The target was a CheW-like domain-containing protein from Pseudomonadota. Domains of this family are best known from bacterial chemotaxis, where CheW links chemoreceptors to a histidine kinase. The binder was a nanobody, numbered sequentially along the chain shown rather than by an antibody scheme. No binding was measured: every structure and every effect described here was computed by a structure prediction model.

Target sequence: MAVNTQSIKCVILTLRKENVIVPNALVAEVISVKEVVETEDAPRWLLGNMSWRGEEVPLLSFEAAGGQDFPKVNLNTQAVVLYAVAKDGGVSKNPYMGLVMSGVPHVSFFSRDQIKSDIESLENTEEHPMVLQKVRINGASVSILDVDAMVAMVSGLAA

Starting nanobody, the first reference: QVQLQESGGGLVQAGGSLRLSCAVSGITASKLDMYWYRQAPGKQRELVAIIYLIGRTKYADSAKGRFTISRDNTKNTVYLQMDNLKPEDTAVYYCNAQNRRGDHWGQGTQVTVSS

Predicted complex (target, then binder):
Amino acid sequence: MAVNTQSIKCVILTLRKENVIVPNALVAEVISVKEVVETEDAPRWLLGNMSWRGEEVPLLSFEAAGGQDFPKVNLNTQAVVLYAVAKDGGVSKNPYMGLVMSGVPHVSFFSRDQIKSDIESLENTEEHPMVLQKVRINGASVSILDVDAMVAMVSGLAA
Amino acid sequence: QVQLQESGGGLVQAGGSLRLSCAVSGITASKLDMYWYRQAPGKQRELVAIIYLIGRTKYADSAKGRFTISRDNTKNTVYLQMDNLKPEDTAVYYCNAQNRRGDHWGQGTQVTVSS
Repeated sequence: MAVNTQSIKCVILTLRKENVIVPNALVAEVISVKEVVETEDAPRWLLGNMSWRGEEVPLLSFEAAGGQDFPKVNLNTQAVVLYAVAKDGGVSKNPYMGLVMSGVPHVSFFSRDQIKSDIESLENTEEHPMVLQKVRINGASVSILDVDAMVAMVSGLAA
Repeated sequence: QVQLQESGGGLVQAGGSLRLSCAVSGITASKLDMYWYRQAPGKQRELVAIIYLIGRTKYADSAKGRFTISRDNTKNTVYLQMDNLKPEDTAVYYCNAQNRRGDHWGQGTQVTVSS
């Protein structure tokens, strides 16, 4: 019997060329994107702002943040809405952020031991601004989403 | 009107160093990801380095360990420090910024590395 076998419920986000994971606790909702208001001077990774449950939510592109072509938003575009919670426990002025997806997300559970034992430090956290760490899980390379960095990216525009 | 103006290129012997500057106007460089590209004669333009809005950097394999991208927000200027230059680094170097209005390019600055 494992005394401390807690699992971490994660959402695997399906992007164009890779999958990324985020703890389920940071996921507010998966939605279809309807209307996005663009800002001409914004970086290409900020696709615009959308209205969601009465909130103005910035909609981001992981691919564009990494220097790739970004997807065109249309009526079939799906996004995940994330809580914008700072690592230090503070709450950002934008309580939510959206991230566009290229496929259907799914839930997975990882044990505490599986996460620690499968951590293979892949050399690329400085290469993508939204990646906290690349790791290998069961032979597959996956990126851990850096929500604190995403909050910083959005906050840096407000200045 | 967005304008990017590169400077600092020139002729340098192999093993030498150059520092390129990109003066930015019409946009705030610290609110965008900023890029350096280069294009050698007869070749396609290739990425050299990125400095992201949050300060993280990325380099092409050919540049890692020799080139350093940086930004001075008080001068709205982006730099590319190039050390241990090789003849293969001979190219026109372009500063680039990308926002929702599109890609913005400078005129380029020629770097020529002689053996």

The modelled site on the target combined two loop stretches, D41 to W45 and E127 to V131, with an apolar helical patch formed by A152, M153 and L157. Acidic residues (E38, D41, D146) lay around it. In the starting nanobody, CDR1 placed L32 on P43 and hydrogen-bonded W45 through D33. In CDR2, Y52 and I54 packed on P129, L53 covered W45 and L157, and R56 paired with D146. In CDR3, R100 and R101 paired with E38 and D41, and D103 with R44. Each mutant below was compared with the reference of the moment, which was replaced only by a mutant predicted to be better.

## Mutant 1: I54T + D103T

I54, in CDR2, packed on the target's P129, A152 and M153. D103, in CDR3, formed a salt bridge with R44. The effect of I54T + D103T on binding was predicted to be strongly detrimental, and the reference was kept. T54 still met A152 and M153 but lost P129, while T103 had no lasting contact. The likely reason is that threonine offered less apolar surface at 54 and no charge for R44 at 103; the two losses cannot be separated.

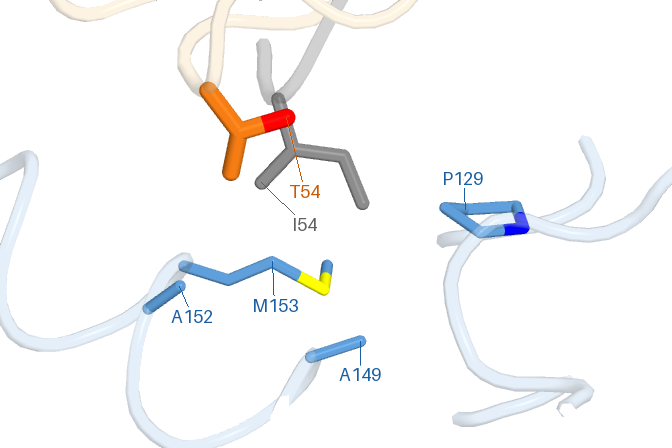
Close-up of I54T, with the old side chain in gray, the new one in orange and the target's residues, including P129, A152 and M153, in blue. Dashes in these pictures mark polar contacts in a single prediction; the text follows the consensus of the predictions, so the two can differ.

## Mutant 2: R56K + N99L

R56, in CDR2, hydrogen-bonded to the backbone of H128, P129 and V131 and paired with D146. N99, in CDR3, packed on D41. For variant R56K + N99L, predicted target affinity was higher than that of the reference, so both mutations were carried forward. K56 kept the salt bridge with D146 and the hydrogen bonds to P129 and V131. L99 still packed on D41, and the neighboring Q98 gained a backbone pairing with R44. The larger apolar side chain at 99 may have helped, but the shares of the two mutations are unknown.

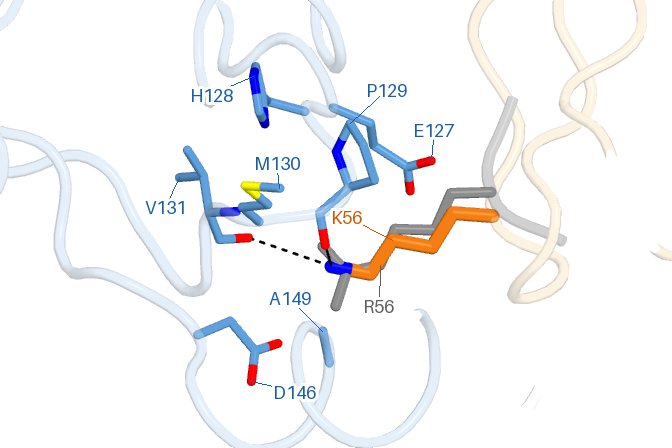
Close-up of R56K beside the target's H128, P129, V131 and D146.

## Mutant 3: I54P + L99P

I54 still packed on P129, A152 and M153, and L99 on D41. Placing I54P + L99P in the binder was predicted to weaken binding to the target markedly, and the reference stood. P54 lost P129, P99 kept D41, and the backbone pairing of Q98 with R44 disappeared. Proline's smaller apolar side chain probably filled the site at 54 less well, though either mutation could have done the damage.

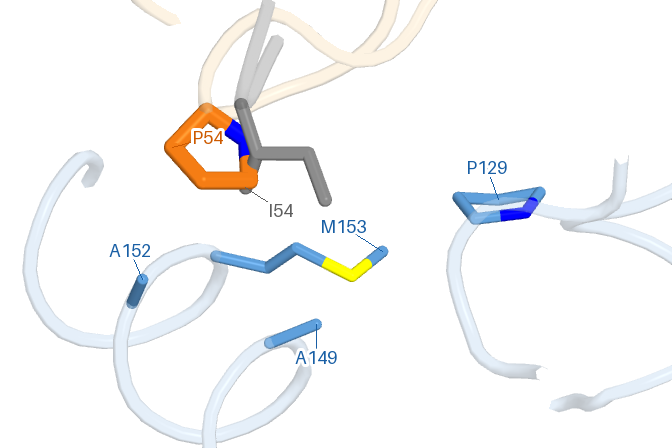
Close-up of I54P beside the target's P129, A149, A152 and M153.

## Mutant 4: L32Q + R100T

L32, in CDR1, packed on P43. R100, in CDR3, paired with E38, packed on A42 and L47, and shared a backbone hydrogen bond with A42. All told, the L32Q + R100T mutant was predicted to bind the target more weakly, and neither mutation was kept. Q32 held P43 and gained a hydrogen bond to the backbone of D41. T100 kept A42 but lost E38 and L47, and L99 came away from D41. The shorter side chain at 100 probably covered less of the target.

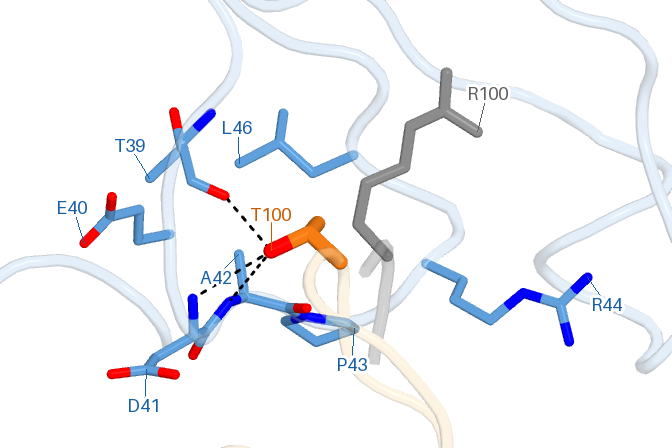
Close-up of R100T beside the target's T39, A42 and R44.

## Mutant 5: D33Y + K58R

D33, in CDR1, hydrogen-bonded to W45. K58, in CDR2, formed a salt bridge with E126. With D33Y + K58R in place, the reference was predicted to remain by far the better binder of the target. The model could not place this mutant with confidence, so no new contacts could be read and the contacts do not explain the result. Arginine at 58 would have kept the positive charge, whereas tyrosine at 33 removed a negative one.

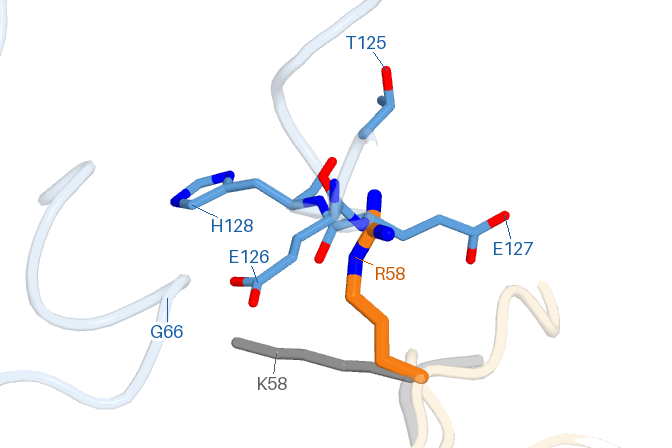
Close-up of K58R, with the variant laid onto the reference pose, beside the target's E126, E127 and H128.

## Mutant 6: K56R + R100T

K56 held the backbone of P129 and V131 and paired with D146, and R100 again engaged E38, A42 and L47. The effect of K56R + R100T on binding was predicted to be detrimental, and the reference was retained. R56 preserved all of lysine's contacts and added H128. T100 hydrogen-bonded to the backbone of T39 and A42 but again lost E38 and L47, and L32 left P43. Reduced coverage by the small residue at 100 is the likelier cause, though not an isolated one.

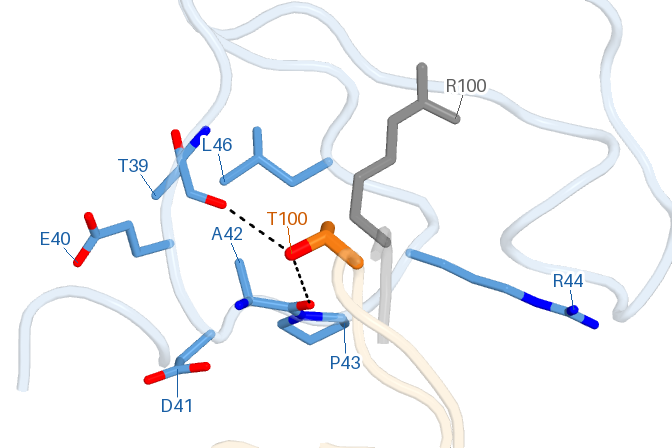
Close-up of R100T, here paired with K56R, beside the target's T39, A42 and R44.

## Mutant 7: R100H + R101G

R100 bridged to E38 and packed on A42 and L47; its neighbor R101 also paired with E38. For variant R100H + R101G, predicted target affinity was lower than that of the reference, which was kept. H100 still packed on L47 and kept the backbone bond to A42, but G101 offered only a backbone bond to E40. Both salt bridges with E38 were gone, and L53 lost W45. Removing two long side chains together probably thinned the contact around E38 and A42.

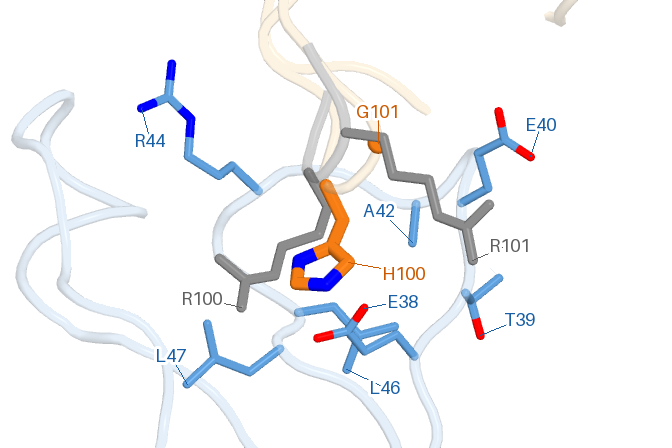
Close-up of R100H and R101G beside the target's E38, E40, A42 and L47.

## Mutant 8: L32W + K58N

L32 packed on P43, and K58 paired with E126. Placing L32W + K58N in the binder was predicted to weaken binding to the target greatly, and the reference stood. W32 spread over D41, A42 and P43, yet I27 lost D41 and Q98 lost its backbone pairing with R44. N58 touched E126 and hydrogen-bonded to the backbone of E127, but being uncharged it could not replace the salt bridge, which may account for part of the loss.

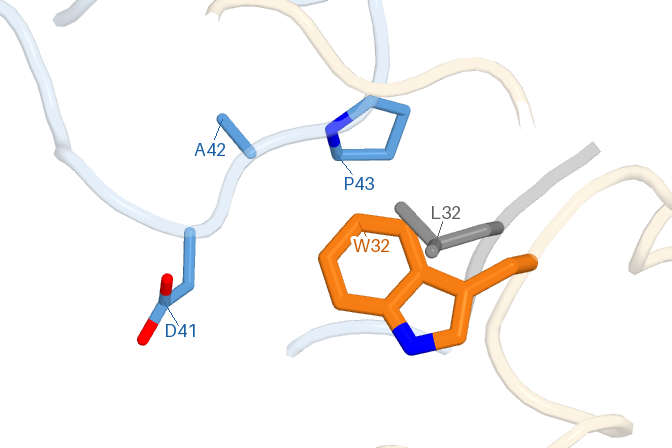
Close-up of L32W beside the target's D41, A42 and P43.

## Mutant 9: K31R + R100L

K31, in CDR1, made only marginal contact near P43, G156, L157 and A159. R100 paired with E38 and packed on A42 and L47. All told, the K31R + R100L mutant was predicted to bind the target more strongly, and both mutations were carried forward. R31 remained marginal. L100 gave up the salt bridge but packed on E38, A42 and L47 and kept the backbone bond to A42. An apolar side chain plausibly suited A42 and L47, although K31R was not tested separately.

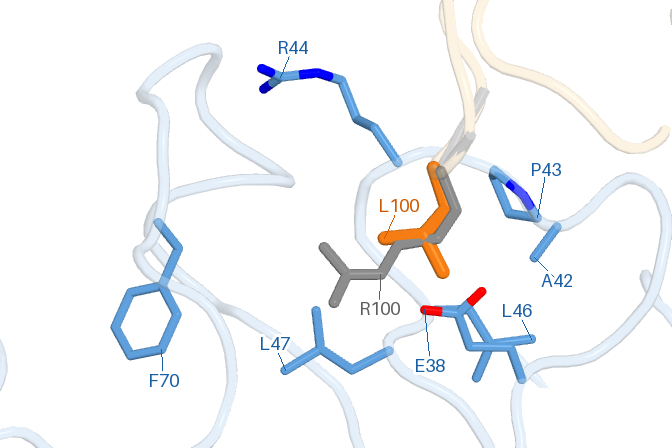
Close-up of R100L beside the target's E38, A42 and L47.

## Mutant 10: Y52L + K56R

Y52, in CDR2, packed on P129, while K56 held P129, V131 and D146. If Y52L + K56R were adopted, the reference was predicted to be much the better binder of the target. The modelled pose shifted: L52 had no lasting contact, R56 paired with E126 instead of D146, and D33 lost W45. Loss of the aromatic ring at 52 may have loosened CDR2 from P129, but K56R changed at the same time.

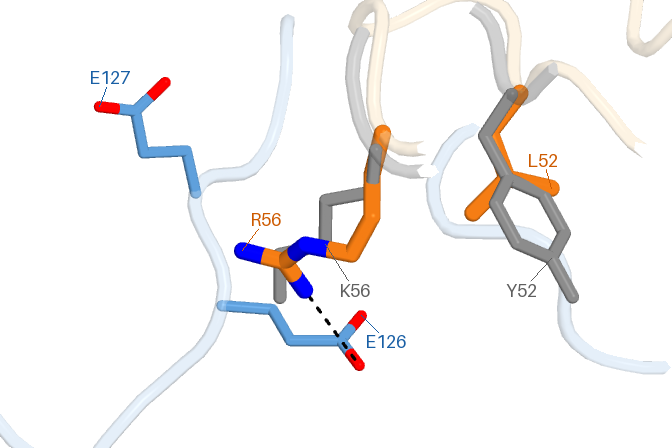
Close-up of Y52L and K56R, with the old binder laid onto the new pose, beside the target's E126 and E127.

## Mutant 11: R31M + L32M

R31 sat at the edge of the site near G156 and L157, and L32 packed on P43. The effect of R31M + L32M on binding was predicted to be strongly detrimental, so the reference was kept. M31 packed on W45 and L157, and M32 kept P43, but the pose shifted. D33 exchanged its hydrogen bond with W45 for a salt bridge with R44, and Y52 lost P129. The apolar side chain at 31 probably favored a different placement at the expense of established contacts.

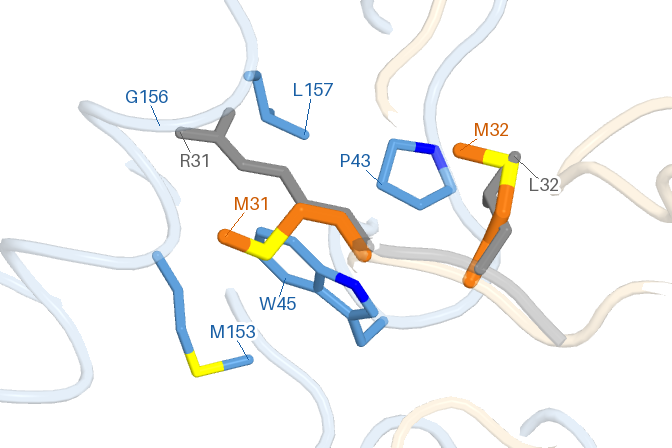
Close-up of R31M and L32M, with the old binder laid onto the new pose, beside the target's P43, W45 and L157.

## Mutant 12: K56R + L99S

K56 held P129, V131 and D146, and L99 packed on D41 and A42. For variant K56R + L99S, predicted target affinity was far lower than that of the reference, which stayed in place. R56 preserved lysine's contacts and added the backbone of H128. S99 made only fleeting contact, and Q98 lost its backbone pairing with R44. The small, polar serine was therefore the more likely culprit.

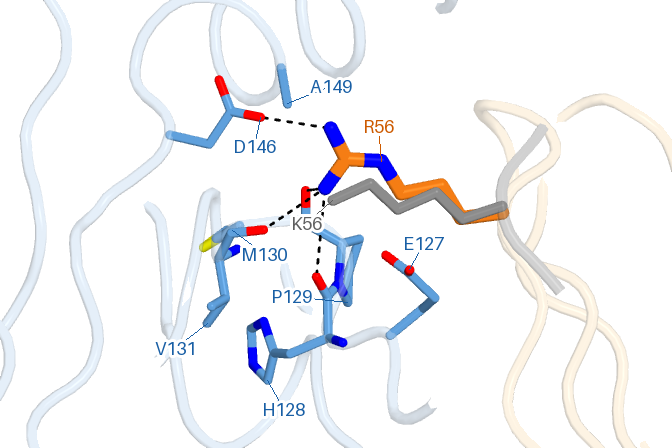
Close-up of K56R beside the target's H128, P129, V131 and D146.

## Mutant 13: R31Y + L100R

R31 made marginal contact near G156 and L157, while L100 packed on E38, A42 and L47. Placing R31Y + L100R in the binder was predicted to weaken binding to the target severely, and the reference remained. No trustworthy pose emerged, so the contacts give no explanation. L100R restored the arginine of the starting design, but its effect could not be separated from that of R31Y.

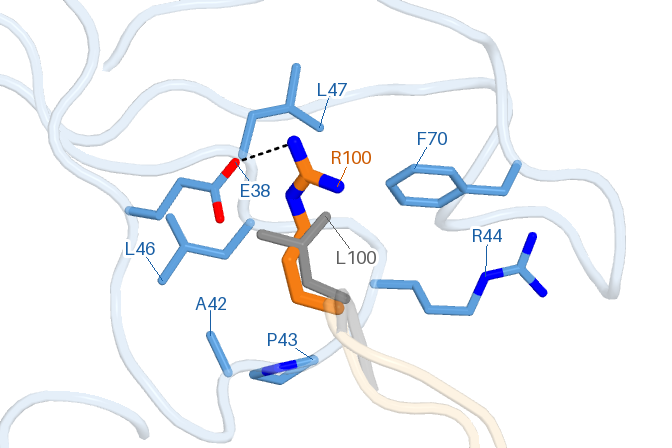
Close-up of L100R beside the target's E38, A42 and L47.

## Mutant 14: K58S + L99S

K58 packed on and paired with E126, and L99 covered D41 and A42. All told, the K58S + L99S mutant was predicted to bind the target far more weakly, and neither mutation was kept. S58 only grazed T125 and E127, and S99 only grazed A42, P43 and R44. Two short, uncharged side chains probably gave up both the salt bridge and the apolar contact.

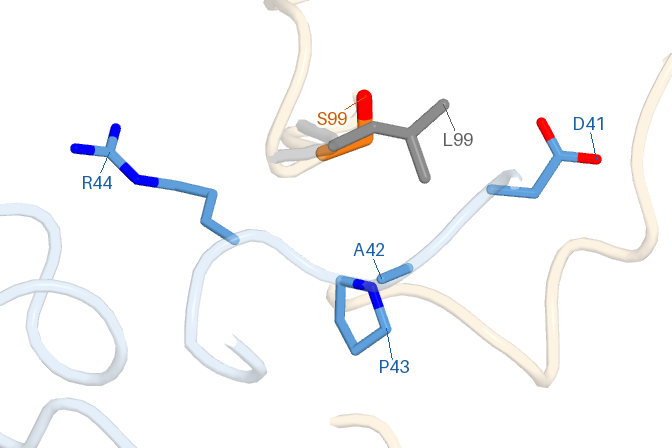
Close-up of L99S beside the target's D41, A42, P43 and R44.

## Mutant 15: R31K + L99G

R31 lay loosely against the region from G156 to A159, and L99 packed on D41 and A42. With R31K + L99G in place, the reference was predicted to remain by a wide margin the better binder of the target. The model gave no dependable pose, so no contacts could be compared. Lysine retained the charge at 31, whereas glycine removed the whole side chain at 99, which makes L99G the likelier cause.

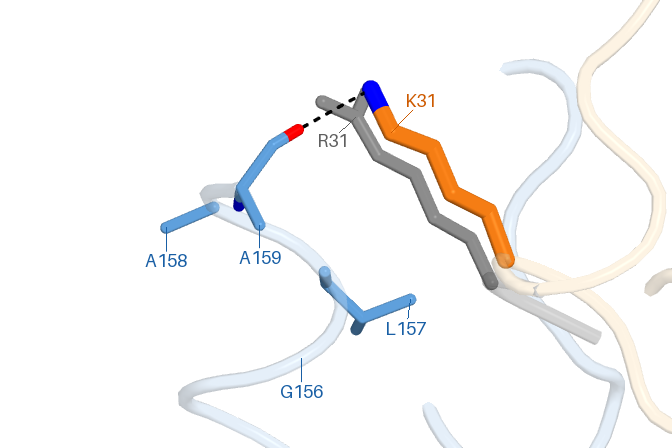
Close-up of R31K beside the target's G156, L157, A158 and A159.

## Mutant 16: R31W + Y52W

R31 made its usual marginal contacts, and Y52 packed on P129. The effect of R31W + Y52W on binding was predicted to be strongly detrimental, and the reference was kept. W31 packed on W45, M153 and L157, but the pose shifted, W52 merely grazed G67, and D33 lost W45. The bulky apolar ring at 31 probably competed with the original arrangement, while tryptophan at 52 did not replace tyrosine's contact.

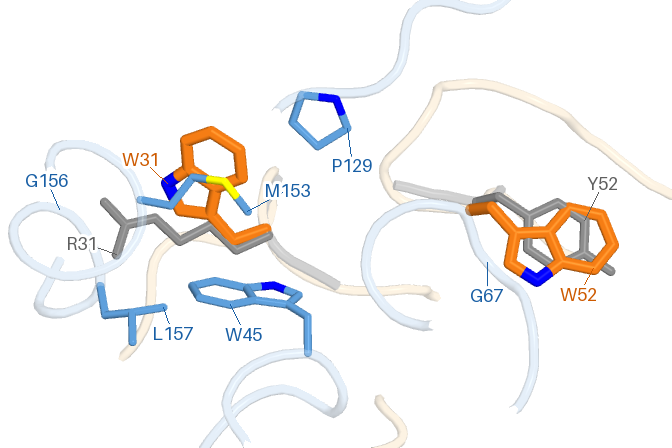
Close-up of R31W and Y52W, with the old binder laid onto the new pose, beside the target's W45, G67, P129 and L157.

## Mutant 17: R31Y + L32I

R31 again sat at the margin, and L32 packed on P43. For variant R31Y + L32I, predicted target affinity was lower than that of the reference, which was not replaced. Y31 packed on W45, M153, G156 and L157, and I32 kept P43. The pose shifted, however, and both D33's bond to W45 and Y52's contact with P129 were lost. The new aromatic contacts apparently did not repay those losses.

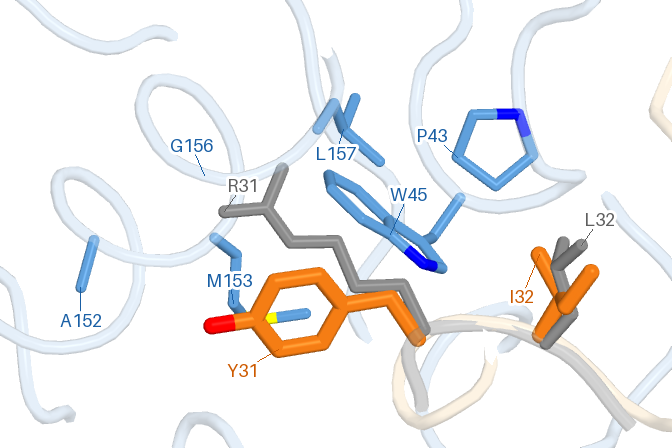
Close-up of R31Y and L32I, with the old binder laid onto the new pose, beside the target's P43, W45, M153 and L157.

## The final design

The best design was the reference set by K31R + R100L, which also carried R56K and N99L. It was predicted to bind better than the starting nanobody, with moderate confidence in its interface.

Final sequence: QVQLQESGGGLVQAGGSLRLSCAVSGITASRLDMYWYRQAPGKQRELVAIIYLIGKTKYADSAKGRFTISRDNTKNTVYLQMDNLKPEDTAVYYCNAQLLRGDHWGQGTQVTVSS

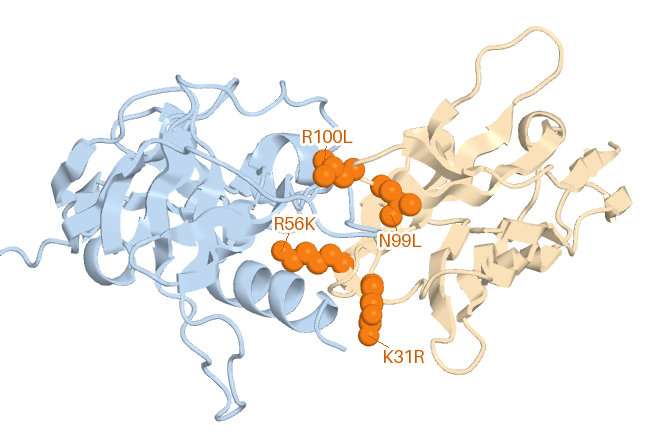
The whole final complex, with the target in pale blue, the binder in pale orange and the side chains that differ from the start as orange spheres.

## What this target wants from a binder

The predictions favored an apolar CDR3 tip. Leucine at 99 lay on D41 and A42, and proline, serine and glycine there all accompanied large losses. Leucine at 100 lay on A42 and L47; threonine and histidine accompanied weaker predicted binding, and the salt bridge with E38 proved dispensable in the company of K31R.

In CDR2, the predictions favored isoleucine at 54 against P129, A152 and M153, tyrosine at 52 against P129, and lysine at 58 facing E126. Position 56 needed a positive charge for D146; lysine and arginine both supplied it, and their ranking remains unresolved.

In CDR1, leucine at 32 on P43 and aspartate at 33 bonded to W45 were best left alone. Position 31 favored a basic residue, since methionine, tryptophan and tyrosine all accompanied losses, usually with a shifted pose. Aspartate at 103 initially paired with R44, but its value was tested only alongside I54T.

Small or polar replacements at the apolar positions, and large apolar ones at 31, are therefore best avoided. Because every mutant carried two mutations, these remain leanings for each position, not isolated effects.